# Side-chain swaps in an antibody Fv modelled against UPF0248 protein H5T46_05130

The binder covers a surface of UPF0248 protein H5T46_05130 formed by an N-terminal loop, the charged helix that follows it, and a nearby strand ending in a glycine-rich turn. All structures and effects described here are computational predictions about the interface, not measurements.

Target sequence: MIKSKNPRDIINEIKWRGLSLEDCEIVYLHRGAPGDRKVVRATEVEKIEGGFMLIGGTMIPFHRILEIRFKGETVFERRRA

Starting Fv: VH: EVQLVQSGAEVKKPGASVKVSCKASGYSITTYITYWVRQAPGQGLEWIGEIDLSFNSLNFNEKFKSRATLTVDTSTSTAYLELSSLRSEDTAVYYCARYDMTGYWGQGTLVTVSS VL: DIQMTQSPSSLSASVGDRVTITCKASQNIDDYLAWFQQKPGKAPKGLIYSADILQSGVPSRFSGSGSGTDFTLTISSLQPEDFATYYCQQYFNLPYTFGQGTKVEIK

A model of the two together, with the target as the first chain:
Amino acid sequence: MIKSKNPRDIINEIKWRGLSLEDCEIVYLHRGAPGDRKVVRATEVEKIEGGFMLIGGTMIPFHRILEIRFKGETVFERRRA
Amino acid sequence: EVQLVQSGAEVKKPGASVKVSCKASGYSITTYITYWVRQAPGQGLEWIGEIDLSFNSLNFNEKFKSRATLTVDTSTSTAYLELSSLRSEDTAVYYCARYDMTGYWGQGTLVTVSS
Amino acid sequence: DIQMTQSPSSLSASVGDRVTITCKASQNIDDYLAWFQQKPGKAPKGLIYSADILQSGVPSRFSGSGSGTDFTLTISSLQPEDFATYYCQQYFNLPYTFGQGTKVEIK
């Protein structure tokens, strides 16, 4: 029942509704990883700054976020180039 | 009931500083993004910056970054904007707002900088 | 900086009219766009975020559409309380910027 459609608003909506970020997975473009992708839980987001997320000490721009899942269901999906 | 109540109007001279308060009630100020916008007389809206304690985030419009300070006092549930080195063009109504699905705003604080 | 250009800058309309306001971004902002309503002497009020998601308590006659660079706010049947100035805002990249505003006046 997540209404928001972009990564920033989805993550904030999870917080506003009192839902758990542990149920939220973020898939982002990561050159060199298997399939050029990395999956993290939203609990690993340390900071949101402008159009970026800080994950594991790395600033990930929102345009590199490929998919967000909540309780196993895709709530955001970006078209791969 | 969610409310954002701001401090009263201020008159300042050029070169002074102003600190505008924004007291949040009815919610946890640490859960939501608090952002600040100003509006000069007869003009549109200008975003100043935001603070999000849940993600330890501070973001500024670069135009203000050297002169603006955003803080939150969690014990009083109050957000603050401090703007230093005031100029006449800083004359505006300053608003605090909560970013979420409800879009609550404070009532505004008029800051007048007279030369 | 991302420039937000609203059209028209003002319009006159009658109660019951369908009103359309556009907002154009100088570069792609995906759907990171909000709409605000402001009446004279009052704080702005949020209407829409994520381009097309209604804020809580906003009447269903308000709707948003668009993505990328071109966005529209529509009021399907204008009511007396809808005469106000409307602003779009992008929150894609810093600094977040507003359009110049569209004033909706009674005809």
């Amino acid at each position: 029942m997540i209404k928001s459609k972009n990564p920033r608003d989805i993550i904030n909506e999870i917080k506003w509704r009192g839902l758990s970020l542990e149920d939220c997975e973020i898939v982002y473009l990561h050159r060199g990883a298997p399939g050029d992708r990395k999956v993290v839980r939203a609990t690993e987001v340390e900071k949101i700054e402008g159009g970026f997320m800080l994950i594991g000490g790395t600033m990930i721009p929102f345009h590199r976020i490929l998919e967000i899942r909540f309780k196993g269901e895709t709530v955001f999906e970006r078209r791969r180039a | 009931e969610v409310q954002l109540v701001q401090s009263g109007a201020e008159v300042k001279k050029p070169g002074a500083s102003v600190k505008v308060s924004c007291k949040a009630s009815g919610y946890s100020i640490t859960t939501y993004i608090t952002y600040w916008v100003r509006q000069a007389p007869g003009q549109g809206l200008e975003w100043i910056g935001e603070i999000d304690l849940s993600f330890n985030s501070l973001n500024f419009n670069e135009k203000f970054k050297s002169r603006a300070t955003l803080t939150v006092d969690t014990s009083t549930s109050t957000a603050y904007l401090e703007l230093s080195s005031l100029r006449s063009e800083d004359t505006a109504v300053y608003y605090c707002a909560r970013y979420d699905m409800t879009g609550y705003w404070g009532q505004g604080t008029l800051v007048t900088v007279s030369s | 900086d991302i420039q937000m250009t609203q059209s028209p800058s003002s319009l006159s309309a009658s109660v019951g009219d369908r009103v359309t306001i556009t907002c154009k971004a100088s570069q792609n902002i995906d759907d990171y766009l909000a709409w605000f309503q402001q009446k004279p002497g009052k704080a702005p009020k949020g209407l829409i975020y994520s381009a097309d998601i209604l804020q809580s308590g906003v009447p269903s006659r308000f709707s948003g559409s668009g993505s990328g660079t071109d966005f529209t706010l529509t009021i399907s049947s204008l009511q007396p309380e809808d005469f106000a100035t409307y602003y779009c805002q992008q929150y894609f990249n810093l600094p977040y910027t507003f359009g110049q505003g569209t004033k909706v006046e009674i005809k």

Binder residues are labelled HC (heavy chain) or LC (light chain) and numbered sequentially along each chain; unlabelled residues belong to the target. Each variant is built on and compared with the current lead, initially the starting Fv.

Variant 1. When LC Tyr32→Leu and LC Tyr96→Glu are applied, predicted binding weakens sharply. In the lead, LC Tyr32 lies against Asn6, Arg8 and Phe62, while LC Tyr96 hydrogen-bonds to Arg8 and touches Gly50. The variant cannot be placed reliably, so its contacts are unknown. Removing both rings from around Arg8 may cost more than a new acid could repay.

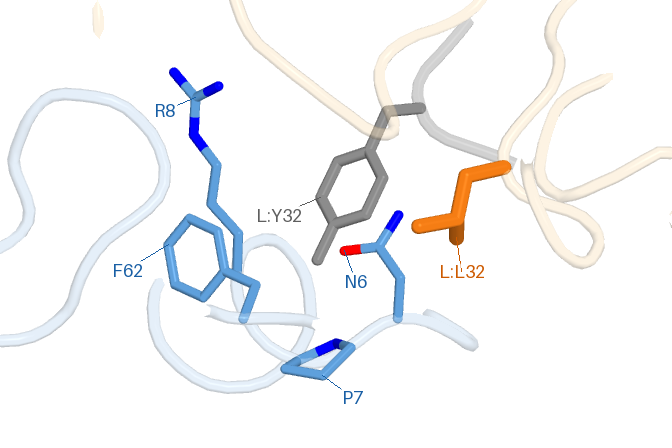
LC Tyr32→Leu near Asn6, Arg8 and Phe62, with the old side chain gray, the new one orange and target residues blue. In every panel, a dashed line is a polar contact in that particular model; the description keeps to bonds found in a majority of the models.

Variant 2. If LC Ser50→His and LC Ile53→Glu are engineered in, the Fv is expected to be a far looser partner. The serine hydrogen-bonds to Asn6 and Asp9, and the isoleucine rests against Ser4. Again, no dependable binding geometry emerges. Histidine may crowd a site suited to a small hydroxyl, though either swap could be responsible.

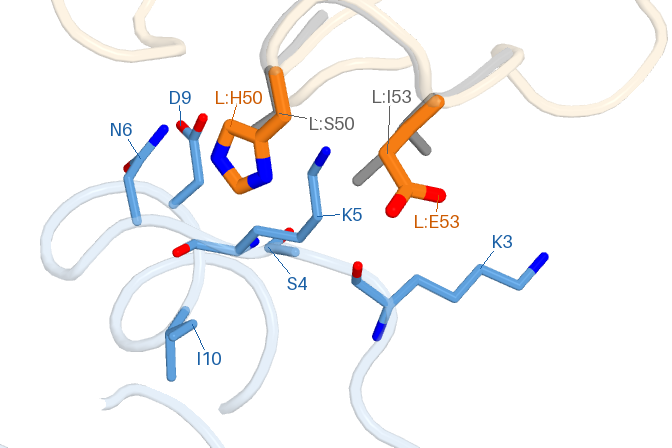
LC Ser50→His and LC Ile53→Glu, overlaid on the earlier pose near Ser4, Asn6 and Asp9.

Variant 3. Introduce HC Tyr32→Ser and LC Asp31→Thr, and predicted binding improves. The HC tyrosine leans on Trp16, which serine only grazes, while the LC threonine preserves the hydrogen bond to Asn6. The LC Asp30 salt bridge to Arg78 and the LC Leu94 contact with Gly50 drop away. These contacts do not explain the gain. This variant becomes the current lead.

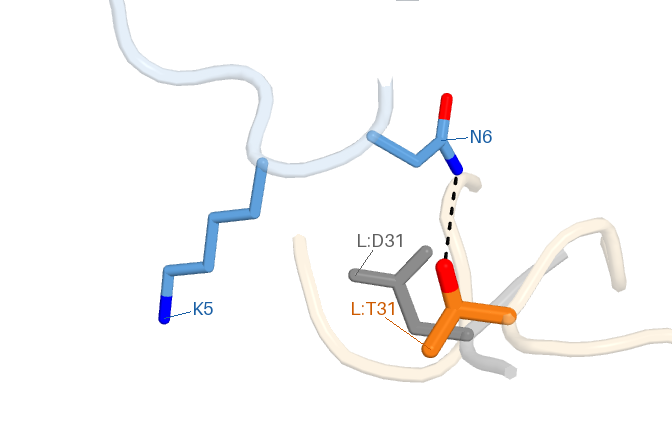
LC Asp31→Thr beside Lys5 and Asn6.

Variant 4. With LC Tyr32→Asp and LC Leu94→Gly in the binder, modelled affinity falls steeply. In this lead, LC Tyr32 also hydrogen-bonds to the Arg8 backbone. Aspartate gives up that bond and the ring's packing, making only a hydrogen bond to Asn6. LC position 94, in CDR-L3, is marginal before and after, so the missing ring is the likelier cause.

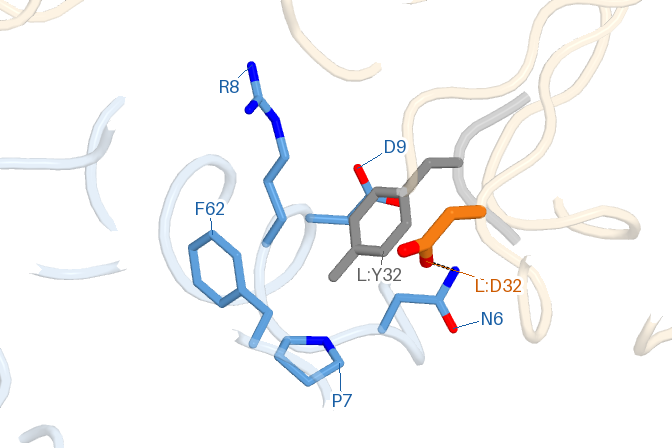
LC Tyr32→Asp near Asn6, Arg8 and Phe62.

Variant 5. When LC Tyr32→Leu is applied alone, binding should weaken greatly. Leucine reaches Asn6 but neither Arg8 nor Phe62. LC Tyr91 also loses its packing against Arg8, and LC Phe92 its backbone hydrogen bond with Gly51. This isolated swap suggests that hydrophobic bulk cannot replace the flat ring and hydroxyl, which may also steady neighbouring CDR-L3.

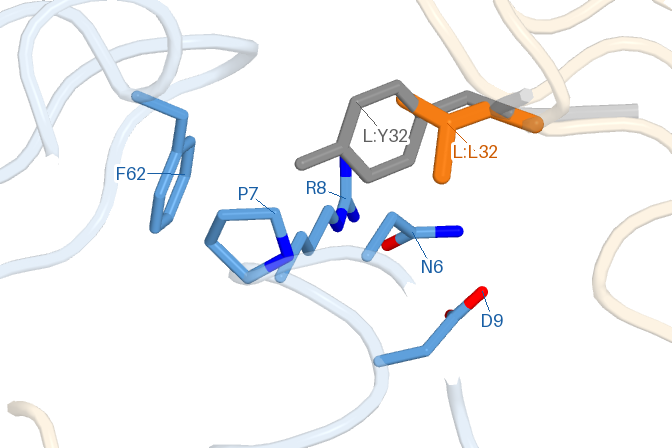
LC Tyr32→Leu beside Asn6, Arg8 and Phe62.

Variant 6. Engineering in HC Tyr99→Arg and LC Tyr32→Phe gives a much looser predicted partner. HC Tyr99 hydrogen-bonds to Asp9 and contacts Asn12, whereas arginine merely brushes Trp16 and forms no salt bridge. Phenylalanine stays against Asn6 and Arg8 but loses Phe62 and the bond to the Arg8 backbone. Either lost hydroxyl could contribute.

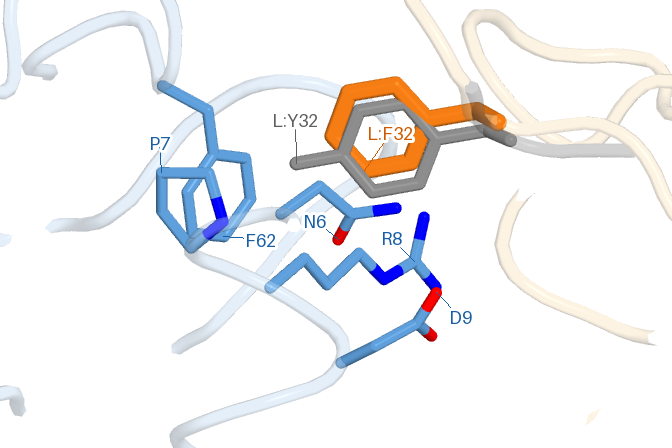
LC Tyr32→Phe near Asn6, Arg8 and Phe62.

Variant 7. Introduce HC Thr31→Ile and HC Ser54→His, and the prediction shows essentially no shift in binding. Isoleucine turns a glancing contact with Trp16 into proper packing. Histidine trades the serine's hydrogen bond to Lys15 for contact with Lys15 and Leu21. The added surface may be offset by that lost bond and by losses at Arg8, Gly51 and Phe62. Neither swap is kept.

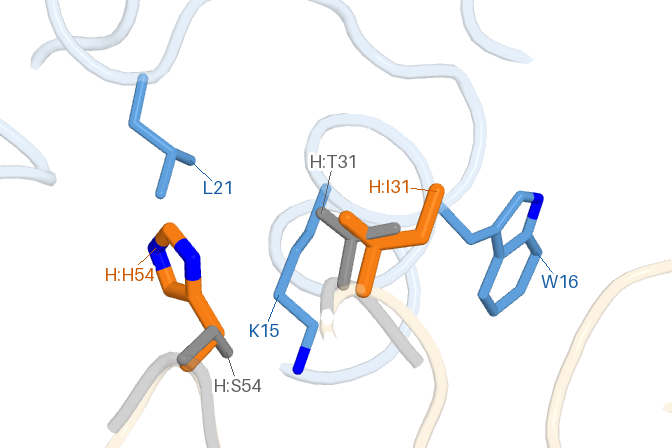
HC Ser54→His and HC Thr31→Ile near Lys15, Trp16 and Leu21.

Variant 8. When LC Tyr32→Ala and LC Tyr96→Phe are put in, computed affinity drops far below the lead's. Alanine scarcely reaches Asn6 and leaves Arg8 altogether. Phenylalanine still lies against Arg8 but cannot hydrogen-bond to it, and LC Tyr49 loses Ser4 and Asp9. Loosening the grip on Arg8 at both positions probably contributes.

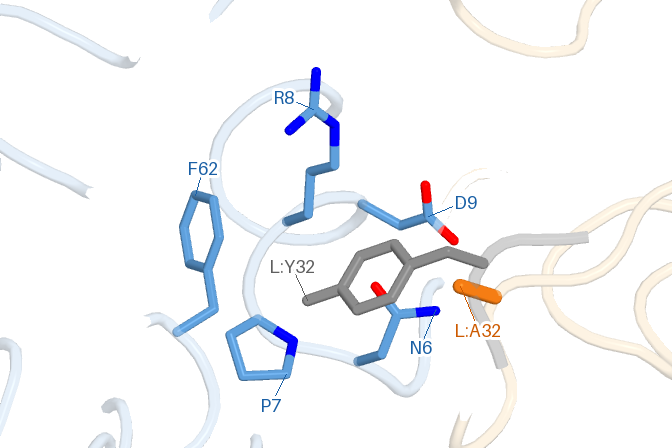
LC Tyr32→Ala near Asn6, Arg8 and Phe62.

Variant 9. With HC Asp100→Pro and LC Phe92→Leu applied, binding should strengthen. HC position 100 shifts its contact from Trp16 to Asn12. LC position 92 keeps its backbone bond with Gly51 and adds one from its backbone to Arg8, although LC Ser50 lets go of Asp9. The new bond may help, as may proline stiffening CDR-H3, but the effects cannot be separated. Both swaps enter the current lead.

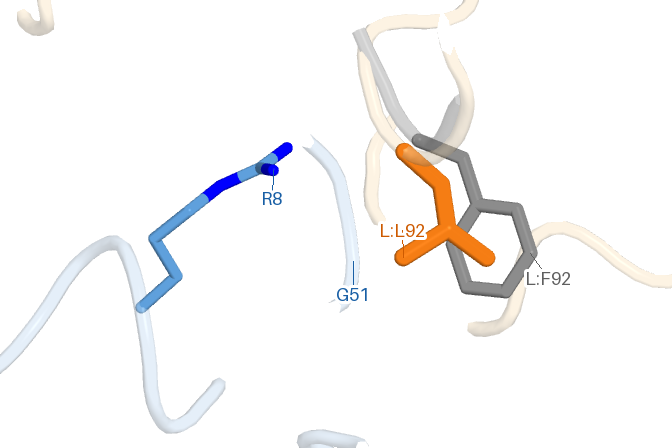
LC Phe92→Leu near Arg8 and Gly51.

Variant 10. If LC Tyr49→His and LC Leu94→His are engineered in, the modelled complex is far looser. LC Tyr49, a framework residue, hydrogen-bonds to Ser4 and lies against Asp9; the shorter histidine hardly reaches Ser4. LC Leu94, back against Gly50 in this lead, gives way to a histidine that only skims the turn. LC Tyr96 also loses its bond to Arg8, so the damage appears to spread.

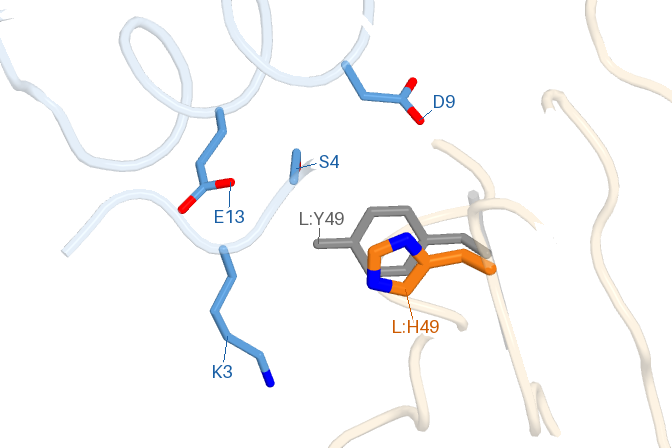
LC Tyr49→His near Ser4 and Asp9.

Variant 11. Introduce LC Ser50→Arg and LC Leu94→Tyr, and the result is a large predicted decline in binding. The serine bonds to Asn6 and the leucine covers Gly50, but the variant has no trustworthy placement. Both replacements are larger, so crowding is plausible, as in variant 2.

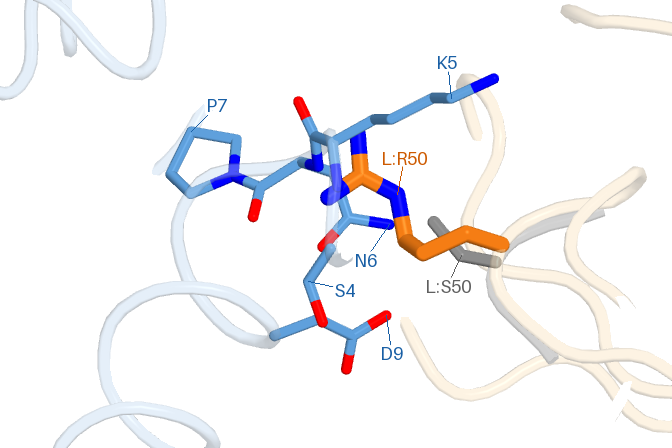
LC Ser50→Arg, overlaid on the earlier pose near Asn6 and Asp9.

Variant 12. When LC Tyr32→Leu is put into this newer lead, predicted affinity falls, though less steeply than in variant 5. Leucine again touches only Asn6, forfeiting the packing and hydrogen bond at Arg8. This time the backbone bond from LC position 92 to Gly51 survives, which may soften the loss.

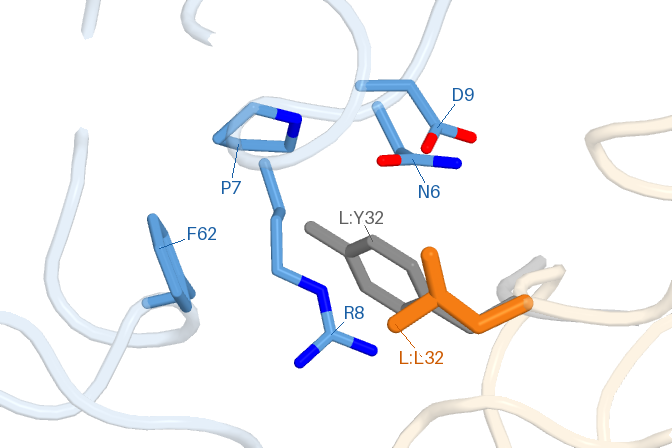
LC Tyr32→Leu beside Asn6, Arg8 and Asp9.

Variant 13. When LC Leu92→Pro is applied, binding is expected to weaken. The backbone bond with Gly51 persists, but the one to Arg8 disappears, perhaps because proline constrains the loop's shape. A salt bridge from HC Glu50 to Arg8 and a bond from LC Ser50 to Asp9 appear, apparently without compensating.

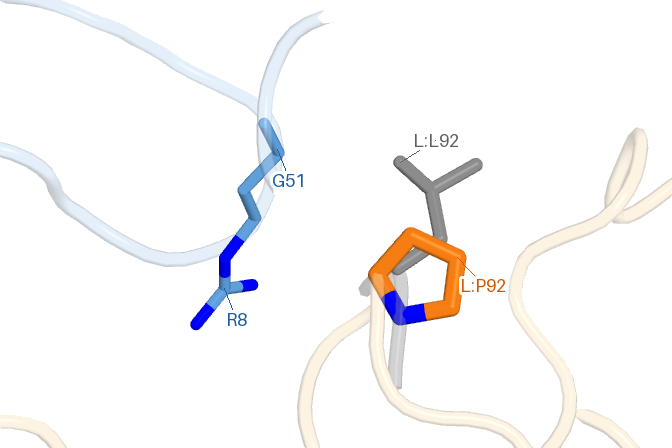
LC Leu92→Pro near Arg8 and Gly51.

Variant 14. Engineering in HC Ser32→Ala and LC Tyr32→Arg should make the Fv a much looser partner. Alanine gives up only a faint contact with Trp16. The new arginine hydrogen-bonds to Asn6 and forms a salt bridge with Asp9, but it loses the bond to the Arg8 backbone and brings positive charge close to that residue. Repulsion may outweigh the new pairing.

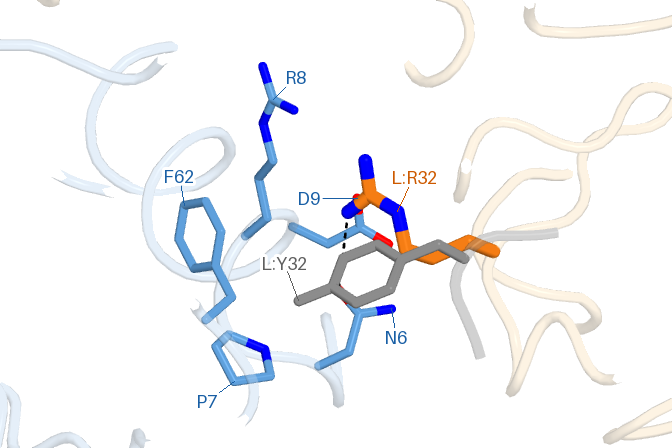
LC Tyr32→Arg near Asn6, Arg8 and Asp9.

Variant 15. Introduce HC Asn59→Thr and HC Tyr99→Phe, and modelled binding stays about the same. Threonine still touches Glu49 but loses the hydrogen bond to the Ile48 backbone. Phenylalanine abandons the tyrosine's bonds to Arg8 and Asp9 and makes no lasting contact. Gains elsewhere, including the HC Glu50 salt bridge to Arg8, may balance these losses. The lead is unchanged.

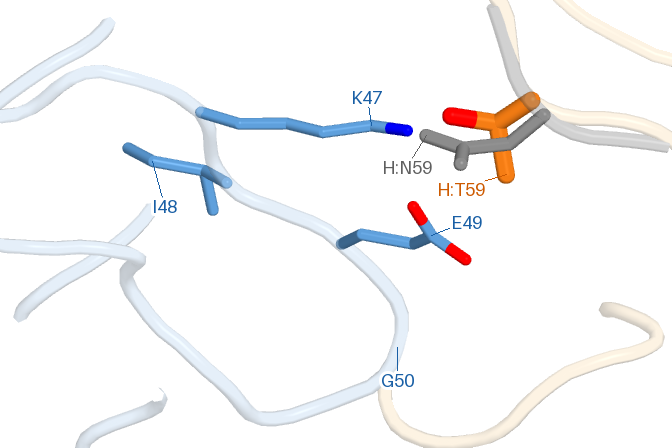
HC Asn59→Thr near Ile48 and Glu49.

Variant 16. When HC Arg98→Glu is put into the binder, predicted affinity rises. Arginine lies against Trp16 and glutamate only grazes it, while neighbouring HC Tyr99 gains packing against Asp9. The benefit is probably indirect, through a resettled CDR-H3 or a better charge match to this lysine- and arginine-rich surface. The swap is kept.

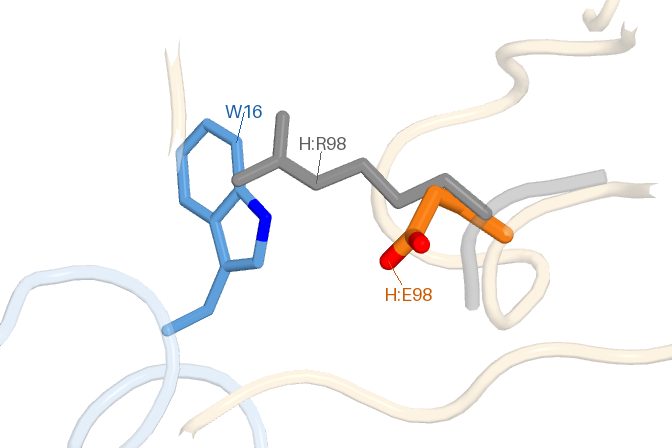
HC Arg98→Glu beside Trp16.

Variant 16 is the best design overall and is predicted to bind far better than the starting Fv, with a confidently modelled interface. It carries HC Tyr32→Ser, HC Arg98→Glu, HC Asp100→Pro, LC Asp31→Thr and LC Phe92→Leu.

Final Fv: VH: EVQLVQSGAEVKKPGASVKVSCKASGYSITTSITYWVRQAPGQGLEWIGEIDLSFNSLNFNEKFKSRATLTVDTSTSTAYLELSSLRSEDTAVYYCAEYPMTGYWGQGTLVTVSS VL: DIQMTQSPSSLSASVGDRVTITCKASQNIDTYLAWFQQKPGKAPKGLIYSADILQSGVPSRFSGSGSGTDFTLTISSLQPEDFATYYCQQYLNLPYTFGQGTKVEIK

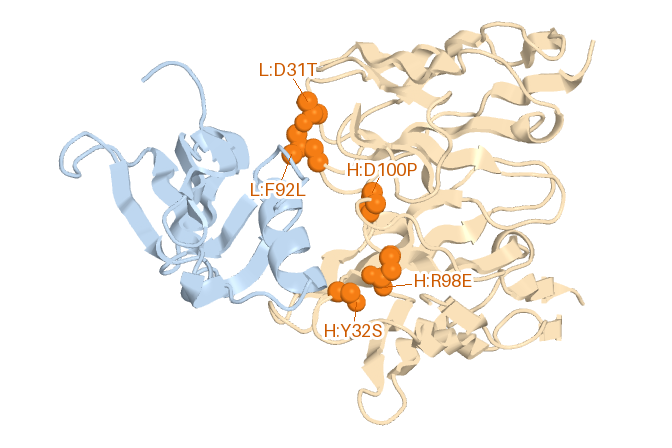
The final complex, with the target pale blue, the binder pale orange and side chains that differ from the start as orange spheres.

The predictions favor a binder that surrounds Asn6, Arg8 and Asp9 with tyrosines and backbone hydrogen bonds. Tyrosine at LC 32 has the strongest support, since every variant replacing it fares worse. Tyrosines at LC 49 and LC 96 and a small serine at LC 50 also appear favored, although these were changed only in pairs. At LC 92, leucine is preferred to proline, with a backbone that reaches both Arg8 and Gly51.

On the heavy chain, the final model pairs HC Asp52 with Lys15, sets the HC Phe55 ring against Ile11, Leu21, Val45 and Ile48, and covers Trp16 with HC Tyr27, HC Met101 and HC Thr102; these positions were not varied. Glutamate is favored over arginine at HC 98, and serine at HC 32 and proline at HC 100 are compatible with better predicted binding. The changes to avoid are removing the tyrosines at LC 32 and LC 96, placing positive charge beside Arg8, and probably adding bulk at LC 50.